The target is small ribosomal subunit protein uS11: MAKEIKKTLNTGRIYITASFNNTLVTITDQNGQVMFWGSTGLSGFKGARKSTPYAATTAIENAVKKAKEAGLTSVQVFIKGPGAGRDAVLGVVRSQGLKVTSLADISPMAHNGPRPSKRRKGK

The starting binder is a nanobody: EVQLVESGGGLVQPGRSLTLSCAASGFIFIDYEMGWYRQAPGKQRELVAAIEDDNPNYADSVKGRFTISRDNAKNSIYLQMNSLRPEDTALYYCAAQAIKGSGMYWGQGTQVTVSS

Predicted structure:
């Protein structure tokens, strides 16, 4: 009674939960079905090393590599949380040659209140 | 044929505990990373805990309250859920992802409801 998820995936969504303690990666199709996952723990990092930018990059790279083997070329990126994985995902998608069609910060804390620095509105 | 069979869900009061089990068959168990996802009504399915060999990883919302474990002799994983909160109410899915290559399997899910 198990559903196999073994589809060709050209366009997908990457969800990053970037906590202070680790980075969790979920890659879905356009309908939200989970196709691949990763984490800093599943990439072999332990303890405080799970919170490092290197561990976050490795976790995202490993999950993305699996998705690229299935044909992934284009992604929407959703980021939650303030941890090291927040910045790492953009580096990975650029280095892996993925086309980013949208980028959304879905962190509750990221949109709660005034921005700490001024931005010109043309940016 | 691959099977992932969850059990142990139910209705419990806040502060109580449950243990979820997932029995796997139809693949070489040690070749797979195993985990638990949950999905509350109207929300995206989210990773709760995952384990490769004896190396667990947890979502921050459950760390310190939930423990994932793996028994390779029984081809099973478990989720010990302590100090349950209403926010933990969800359908909990067992999932398996091949360590090499691609492919992912899901169980049918077991409902956990935390309410007075």
């Amino acid at each position: 009674m198990a559903k196999e998820i073994k589809k060709t995936l050209n366009t997908g969504r990457i969800y990053i939960t970037a906590s202070f303690n680790n980075t969790l990666v979920t890659i879905t199709d356009q309908n939200g079905q989970v196709m691949f996952w990763g984490s800093t723990g599943l990439s072999g990092f332990k303890g405080a090393r799970k919170s490092t930018p290197y561990a976050a990059t490795t976790a995202i790279e490993n999950a993305v590599k699996k998705a690229k083997e299935a044909g992934l070329t284009s992604v929407q990126v959703f980021i939650k949380g303030p941890g090291a994985g927040r910045d790492a995902v953009l580096g990975v998608v650029r280095s892996q040659g993925l086309k980013v069609t949208s980028l959304a910060d879905i962190s509750p804390m990221a949109h709660n209140g005034p921005r700490p620095s001024k931005r010109r509105k043309g940016k | 044929e691959v099977q992932l069979v969850e059990s142990g869900g139910g209705l419990v009061q806040p502060g109580r505990s449950l243990t979820l089990s997932c029995a796997a068959s139809g693949f070489i168990f040690i070749d797979y990373e195993m985990g638990w996802y949950r999905q509350a009504p109207g929300k995206q399915r989210e990773l709760v805990a995952a384990i490769e060999d004896d190396n667990p990883n947890y979502a921050d919302s459950v760390k310190g309250r939930f423990t994932i474990s793996r028994d390779n002799a029984k081809n099973s994983i478990y989720l010990q859920m302590n100090s349950l909160r209403p926010e933990d109410t969800a359908l909990y899915y067992c999932a398996a992802q091949a360590i090499k290559g691609s492919g992912m399997y899901w169980g049918q899910g077991t409902q956990v409801t935390v309410s007075s």

The site spans target strands carrying Met35, Phe36 and Trp37, helices carrying Leu42, Lys50 and Lys66, and nearby loops. Every structure and binding effect here is computed, not measured. Numbering is sequential along each chain, with no antibody scheme. Each mutant is built on the template, the best design so far.

Q: The starting nanobody has no reliable placement on the target. Are the CDR3 swaps Ser102Thr and Gly103Asp predicted to improve on it?

A: Yes, and this mutant becomes the template. Thr102 rests against target Phe36, while Asp103 sits near the like-charged target Glu4. Both swaps may stiffen the loop, but neither can be credited alone.

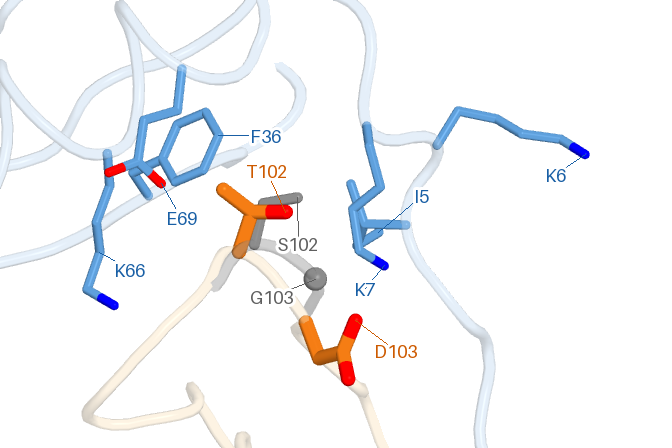
Ser102Thr and Gly103Asp near target Phe36, with old side chains gray, new ones orange and target residues blue. In every panel, a dashed line is a polar contact in that particular model; the discussion ignores those that don't recur across predictions.

Q: Binder Gly35 (CDR1) grazes target Trp37, Ile51 (CDR2) grazes target Leu42, and Asp103 neighbors target Glu4. Do Gly35Tyr, Ile51Leu and Asp103Gly improve or worsen predicted binding?

A: They worsen it greatly, leaving no dependable pose. A tyrosine ring may not fit where glycine sits.

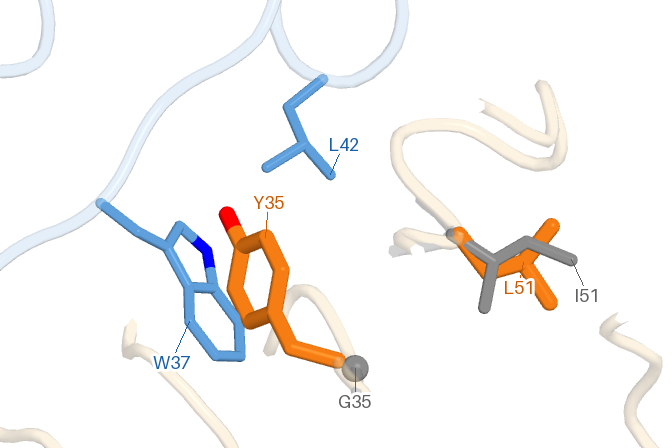
Gly35Tyr and Ile51Leu overlaid on the template's pose, beside target Trp37 and Leu42.

Q: Binder Glu33 (CDR1) touches target Leu42, and Ile99's backbone (CDR3) hydrogen-bonds to target Lys66. Binder Met104 pairs backbones with target Ile5 and lies against Met35 and Trp37. Do Glu33Met, Ile99Lys and Met104Arg improve modelled binding?

A: No, they make it worse. Met33 adds contact with target Trp37 and Lys99 keeps the backbone bond. Arg104 bonds to target Met35's backbone but loses Ile5 and Trp37, which may outweigh the gains.

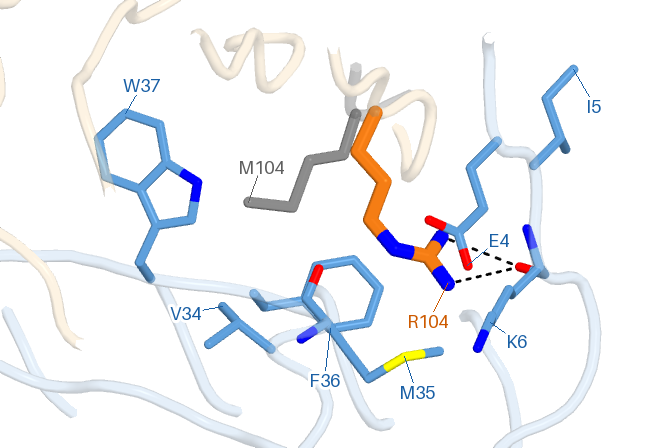
Met104Arg among target Ile5, Met35, Phe36 and Trp37.

Q: In CDR3, Lys100 brushes target Lys66 and Thr102 meets target Phe36. Are Lys100Asp and Thr102Trp expected to hold the target more firmly?

A: No, far less firmly, and the placement becomes uncertain. An acid near a lysine sounds helpful, but tryptophan's bulk or the charge reversal may disturb the loop.

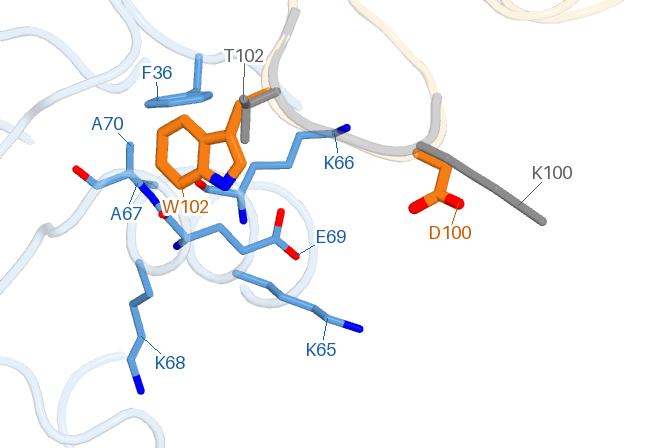
Lys100Asp and Thr102Trp overlaid on the template's pose, near target Phe36, Lys66 and Glu69.

Q: Binder Ala50 (CDR2) touches target Leu42. Gln97 (CDR3) hydrogen-bonds to target Trp37's backbone and leans on Trp37 and Lys66. True or false: Ala50Ile with Gln97Leu loosens predicted binding.

A: True, by a wide margin, with no trustworthy pose. Leucine cannot make glutamine's side-chain hydrogen bond, and isoleucine may crowd target Leu42.

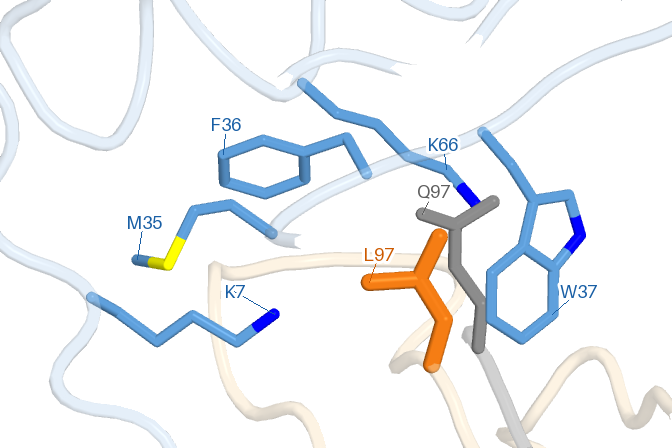
Gln97Leu beside target Trp37 and Lys66.

Q: Asn55 in CDR2 hydrogen-bonds to the backbones of target Gly41 and Phe45 and touches Lys46. Is Asn55Arg a predicted improvement?

A: No, a step backward. Those bonds disappear, and the arginine ends up near target Lys50, where the positive charges probably repel.

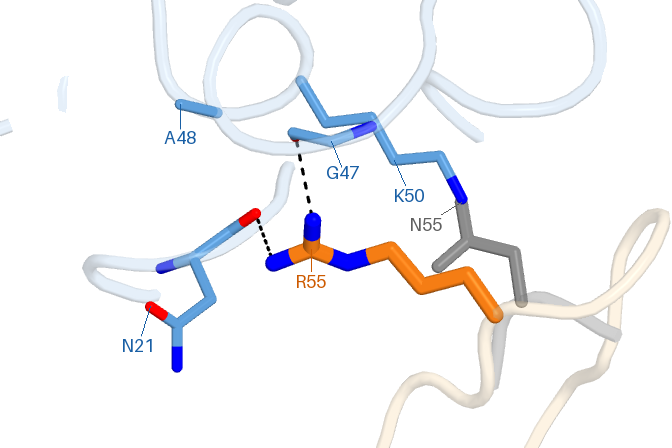
Asn55Arg near target Lys50, with the old binder overlaid on the new pose.

Q: Binder Ile51 skims target Leu42, while Met104 holds target Ile5, Met35 and Trp37. Do Ile51Phe and Met104Leu help or hurt computed binding?

A: They hurt it badly, and no clear pose emerges. Both swaps stay hydrophobic, so shape may be the problem at either position.

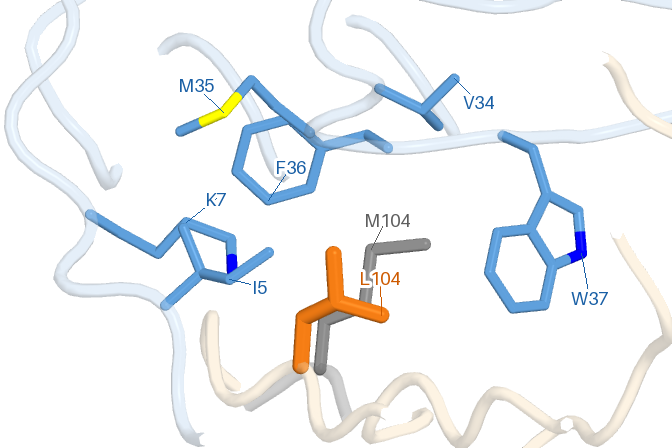
Met104Leu beside target Ile5, Met35 and Trp37.

Q: Binder Ala50 touches target Leu42, Gly101's backbone (CDR3) bonds to target Lys66, and Asp103 lies near target Glu4. Do Ala50Val, Gly101Ser and Asp103Pro improve predicted binding?

A: No, they weaken it and leave the pose in doubt. Losing glycine and adding proline could restrict the shapes CDR3 can adopt.

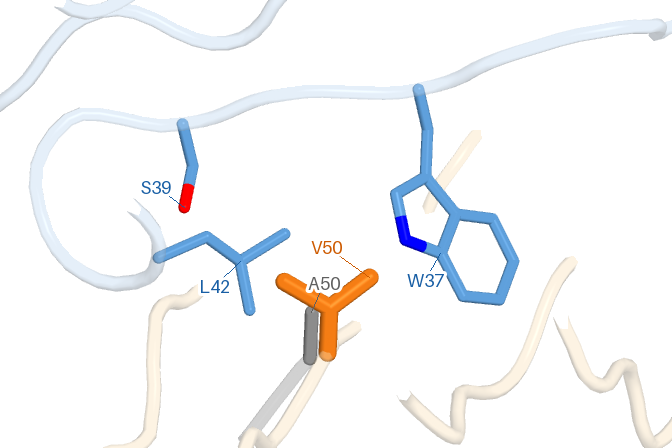
Ala50Val near target Trp37, Ser39 and Leu42.

Q: Binder Gly101 reaches target Lys66 through its backbone. Does Gly101Phe alone give a firmer modelled grip?

A: No, a much weaker one, with no settled placement. The loop probably needs glycine's flexibility or small size to present its backbone to the lysine.

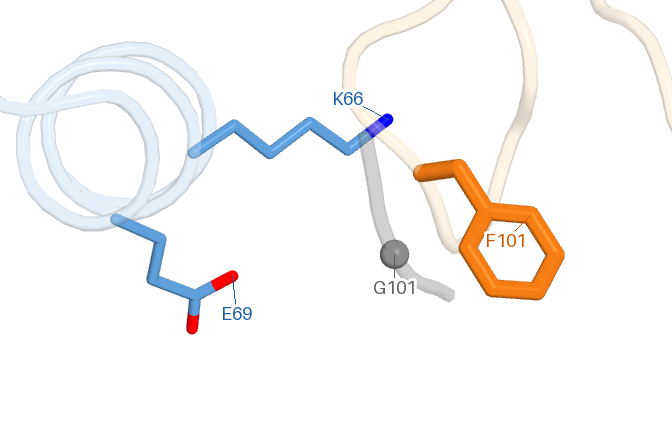
Gly101Phe beside target Lys66 and Glu69.

Q: Binder Gly35 grazes target Trp37, Asn55 bonds to target Gly41 and Phe45, and Ile99's backbone bonds to target Lys66. True or false: Gly35Ile, Asn55Gln and Ile99Glu together lower predicted affinity.

A: True, sharply, and the pose is unreliable. Crowding at position 35 is plausible, though the longer amide or the new charge could contribute.

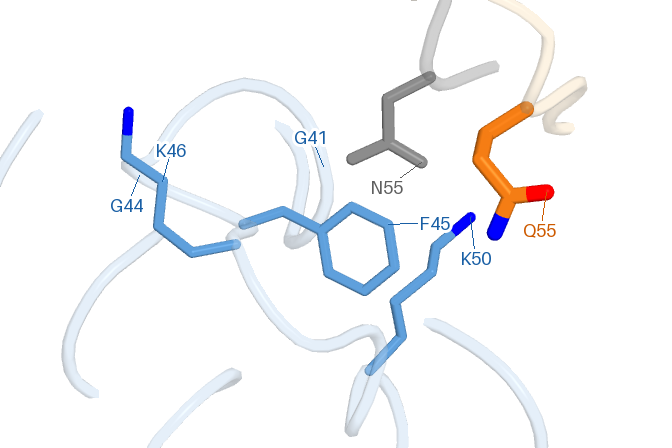
Asn55Gln near target Gly41, Phe45 and Lys46.

Q: In CDR2, Asp54 brushes target Lys46 and Asn55 bonds to target Gly41 and Phe45. Binder Asn57 hydrogen-bonds to target Asn22 and Ser39 and touches Leu24 and Gly41. Are Asp54Thr, Asn55Arg and Asn57Asp predicted to beat the template?

A: Yes, by a lot, and all three carry forward. Asp57 keeps those hydrogen bonds, adds one to target Gly41's backbone and forms a salt bridge with Lys50. Arg55 lies against target Gly44 and Lys46, Thr54 makes no lasting contact, and framework Asp60 gains a bond to target Asn21.

Asn55Arg is unfavorable alone, so context seems to matter. Asp57 may offset the nearby positive charge, although this mutant doesn't isolate it.

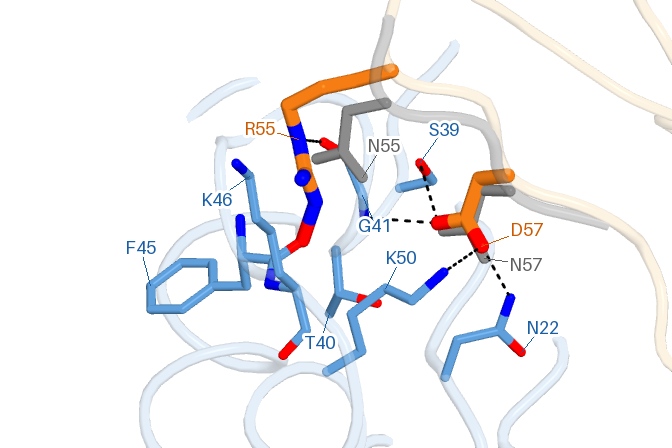
Asn57Asp and Asn55Arg among target Asn22, Ser39, Lys46 and Lys50.

Q: Binder Arg55 now touches target Gly44 and Lys46, and Asp57 engages target Asn22, Ser39, Gly41 and Lys50. Do Arg55Met and Asp57Gln improve or worsen modelled binding?

A: They worsen it greatly. Met55 touches target Lys50 and Gln57 bonds to target Thr40, but the salt bridge and aspartate's hydrogen bonds vanish. A longer, neutral side chain seems a poor substitute.

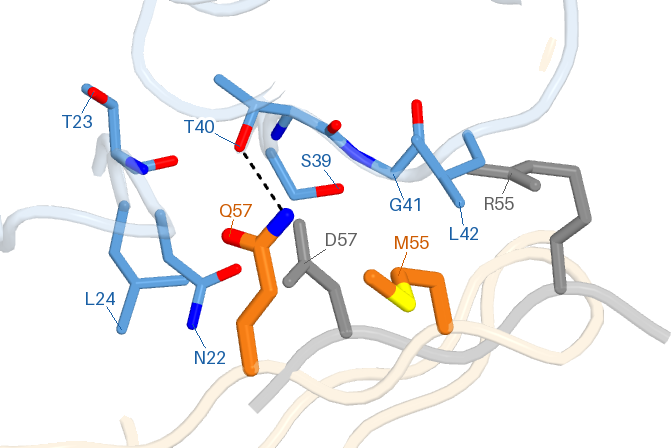
Asp57Gln and Arg55Met with target Asn22, Leu24, Ser39 and Thr40.

Q: Binder Gln97 bonds to target Trp37's backbone and sits against Trp37 and Lys66. Does Gln97Arg improve computed binding?

A: No, it makes it far worse. Arginine contacts target Phe36 and Trp37 but loses the hydrogen bond. Binder Gln44 and Tyr58 lose bonds too, suggesting a wider shift in the interface.

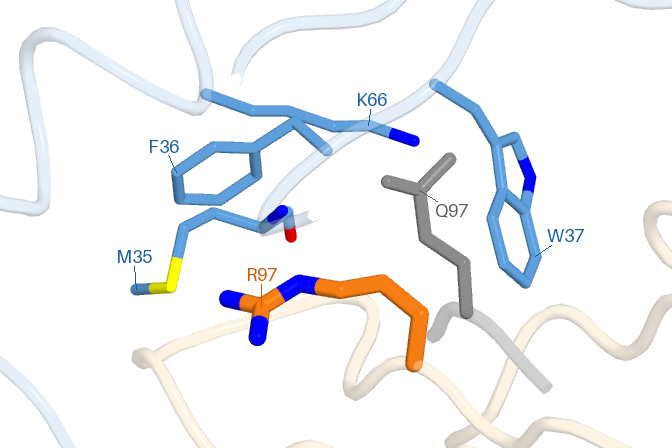
Gln97Arg beside target Phe36, Trp37 and Lys66.

Q: In CDR2, Ile51 skims target Leu42 and Tyr58's backbone bonds to target Asn22. Are Ile51Trp and Tyr58Leu expected to tighten the hold?

A: No, they loosen it considerably. Both contacts survive, so they don't explain the drop. Binder Glu33 loses a hydrogen bond to target Trp37, hinting at an indirect effect.

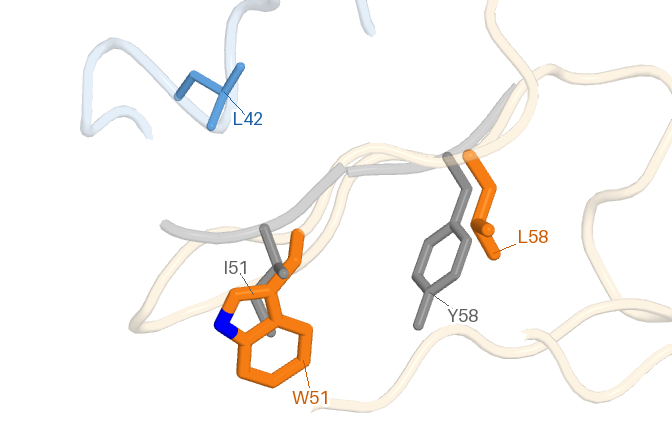
Ile51Trp and Tyr58Leu with target Leu42.

Q: Binder Thr102 rests on target Phe36. True or false: Thr102Val weakens predicted binding.

A: False; it is roughly equal, and the template keeps threonine. Valine touches target Lys7, Phe36 and Glu69. The two side chains share a shape, so the hydroxyl appears dispensable.

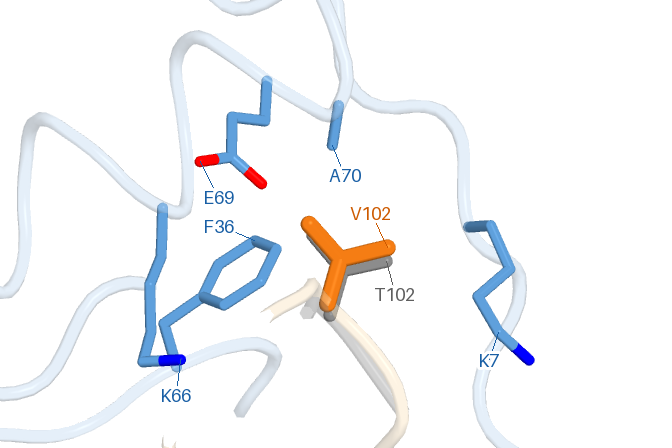
Thr102Val among target Lys7, Phe36 and Glu69.

Q: Glu52 in CDR2 only just reaches target Leu42. Is Glu52Lys predicted to improve on the template?

A: Yes, and it becomes the new template. Lysine makes the same faint contact, while binder Thr102 gains target Glu69 and binder Glu33 loses target Leu42. These contacts don't clearly explain the gain.

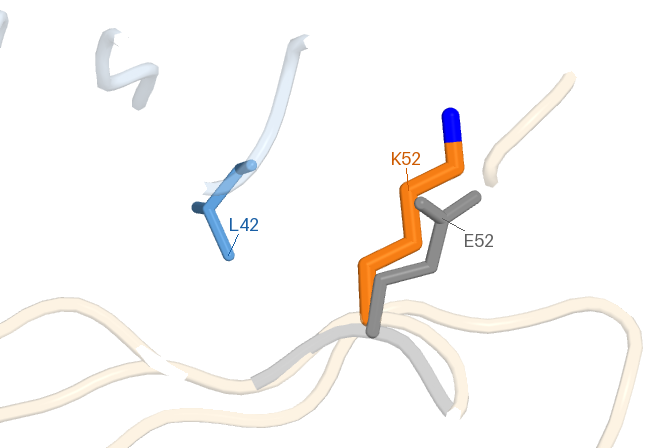
Glu52Lys beside target Leu42.

Q: Binder Ile28 (CDR1) has no stable contact, and Thr102 touches target Phe36 and Glu69. Met104 pairs backbones with target Ile5 and covers Val34 through Trp37. Do Ile28Thr, Thr102Pro and Met104Phe help or hurt modelled binding?

A: They hurt it. Pro102 only grazes its partners, and Phe104 loses target Ile5 and Val34. The missing backbone pairing is a plausible cause, as with Arg104.

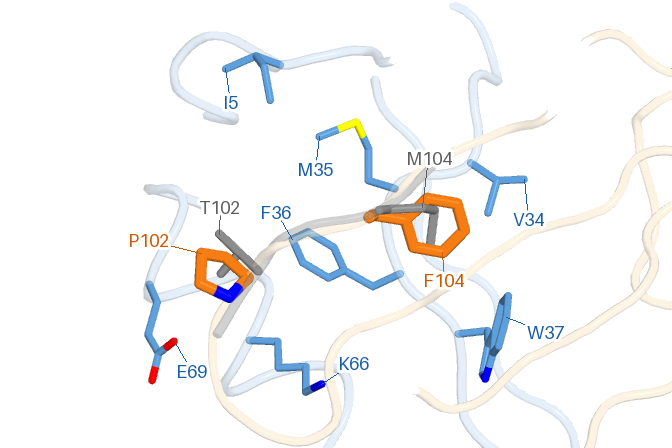
Met104Phe and Thr102Pro near target Ile5, Phe36, Trp37 and Glu69.

Q: Binder Gly35 lightly touches target Trp37. Does Gly35Ser improve predicted binding?

A: No, it makes it far worse, with no convincing pose. Even a small side chain seems too much here, consistent with the tyrosine and isoleucine mutants.

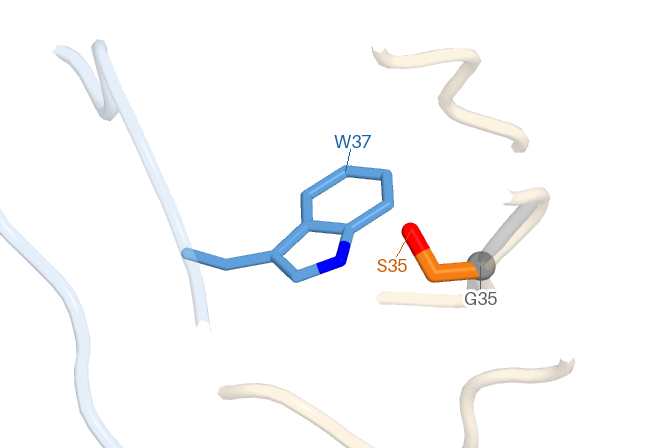
Gly35Ser overlaid on the template's pose, beside target Trp37.

The best design combines Glu52Lys, Asp54Thr, Asn55Arg, Asn57Asp, Ser102Thr and Gly103Asp. It has a confidently modelled interface and is predicted to bind far better than the start.

Its sequence is: EVQLVESGGGLVQPGRSLTLSCAASGFIFIDYEMGWYRQAPGKQRELVAAIKDTRPDYADSVKGRFTISRDNAKNSIYLQMNSLRPEDTALYYCAAQAIKGTDMYWGQGTQVTVSS

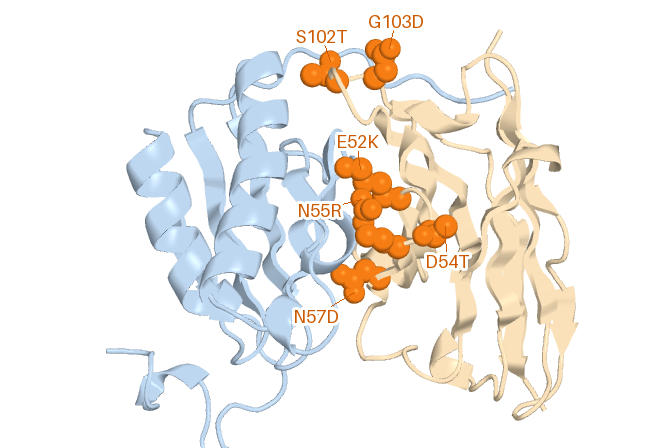
The final complex, with the target pale blue, the binder pale orange and changed side chains as orange spheres.

So what does uS11 want from a binder? In CDR2, the predictions favor a short acid at 57, bonding to target Asn22, Ser39 and Gly41 and pairing with Lys50, in the company of Thr54 and Arg55. They also prefer lysine to glutamate at 52, for unclear reasons.

In CDR3, they favor glutamine at 97 for target Trp37's backbone, a compact branched residue at 102 against target Phe36, and flexible, hydrophobic methionine at 104 beside target Ile5 and Val34 through Trp37. The loop's own backbone holds target Lys66, while framework Val2 and Trp106 pair with the target's N-terminal backbone.

The predictions argue against replacing binder Gly35 or Gly101, and against introducing arginine at 55 by itself. Every mutant that replaces binder Ile51 also fares badly, though always alongside other swaps.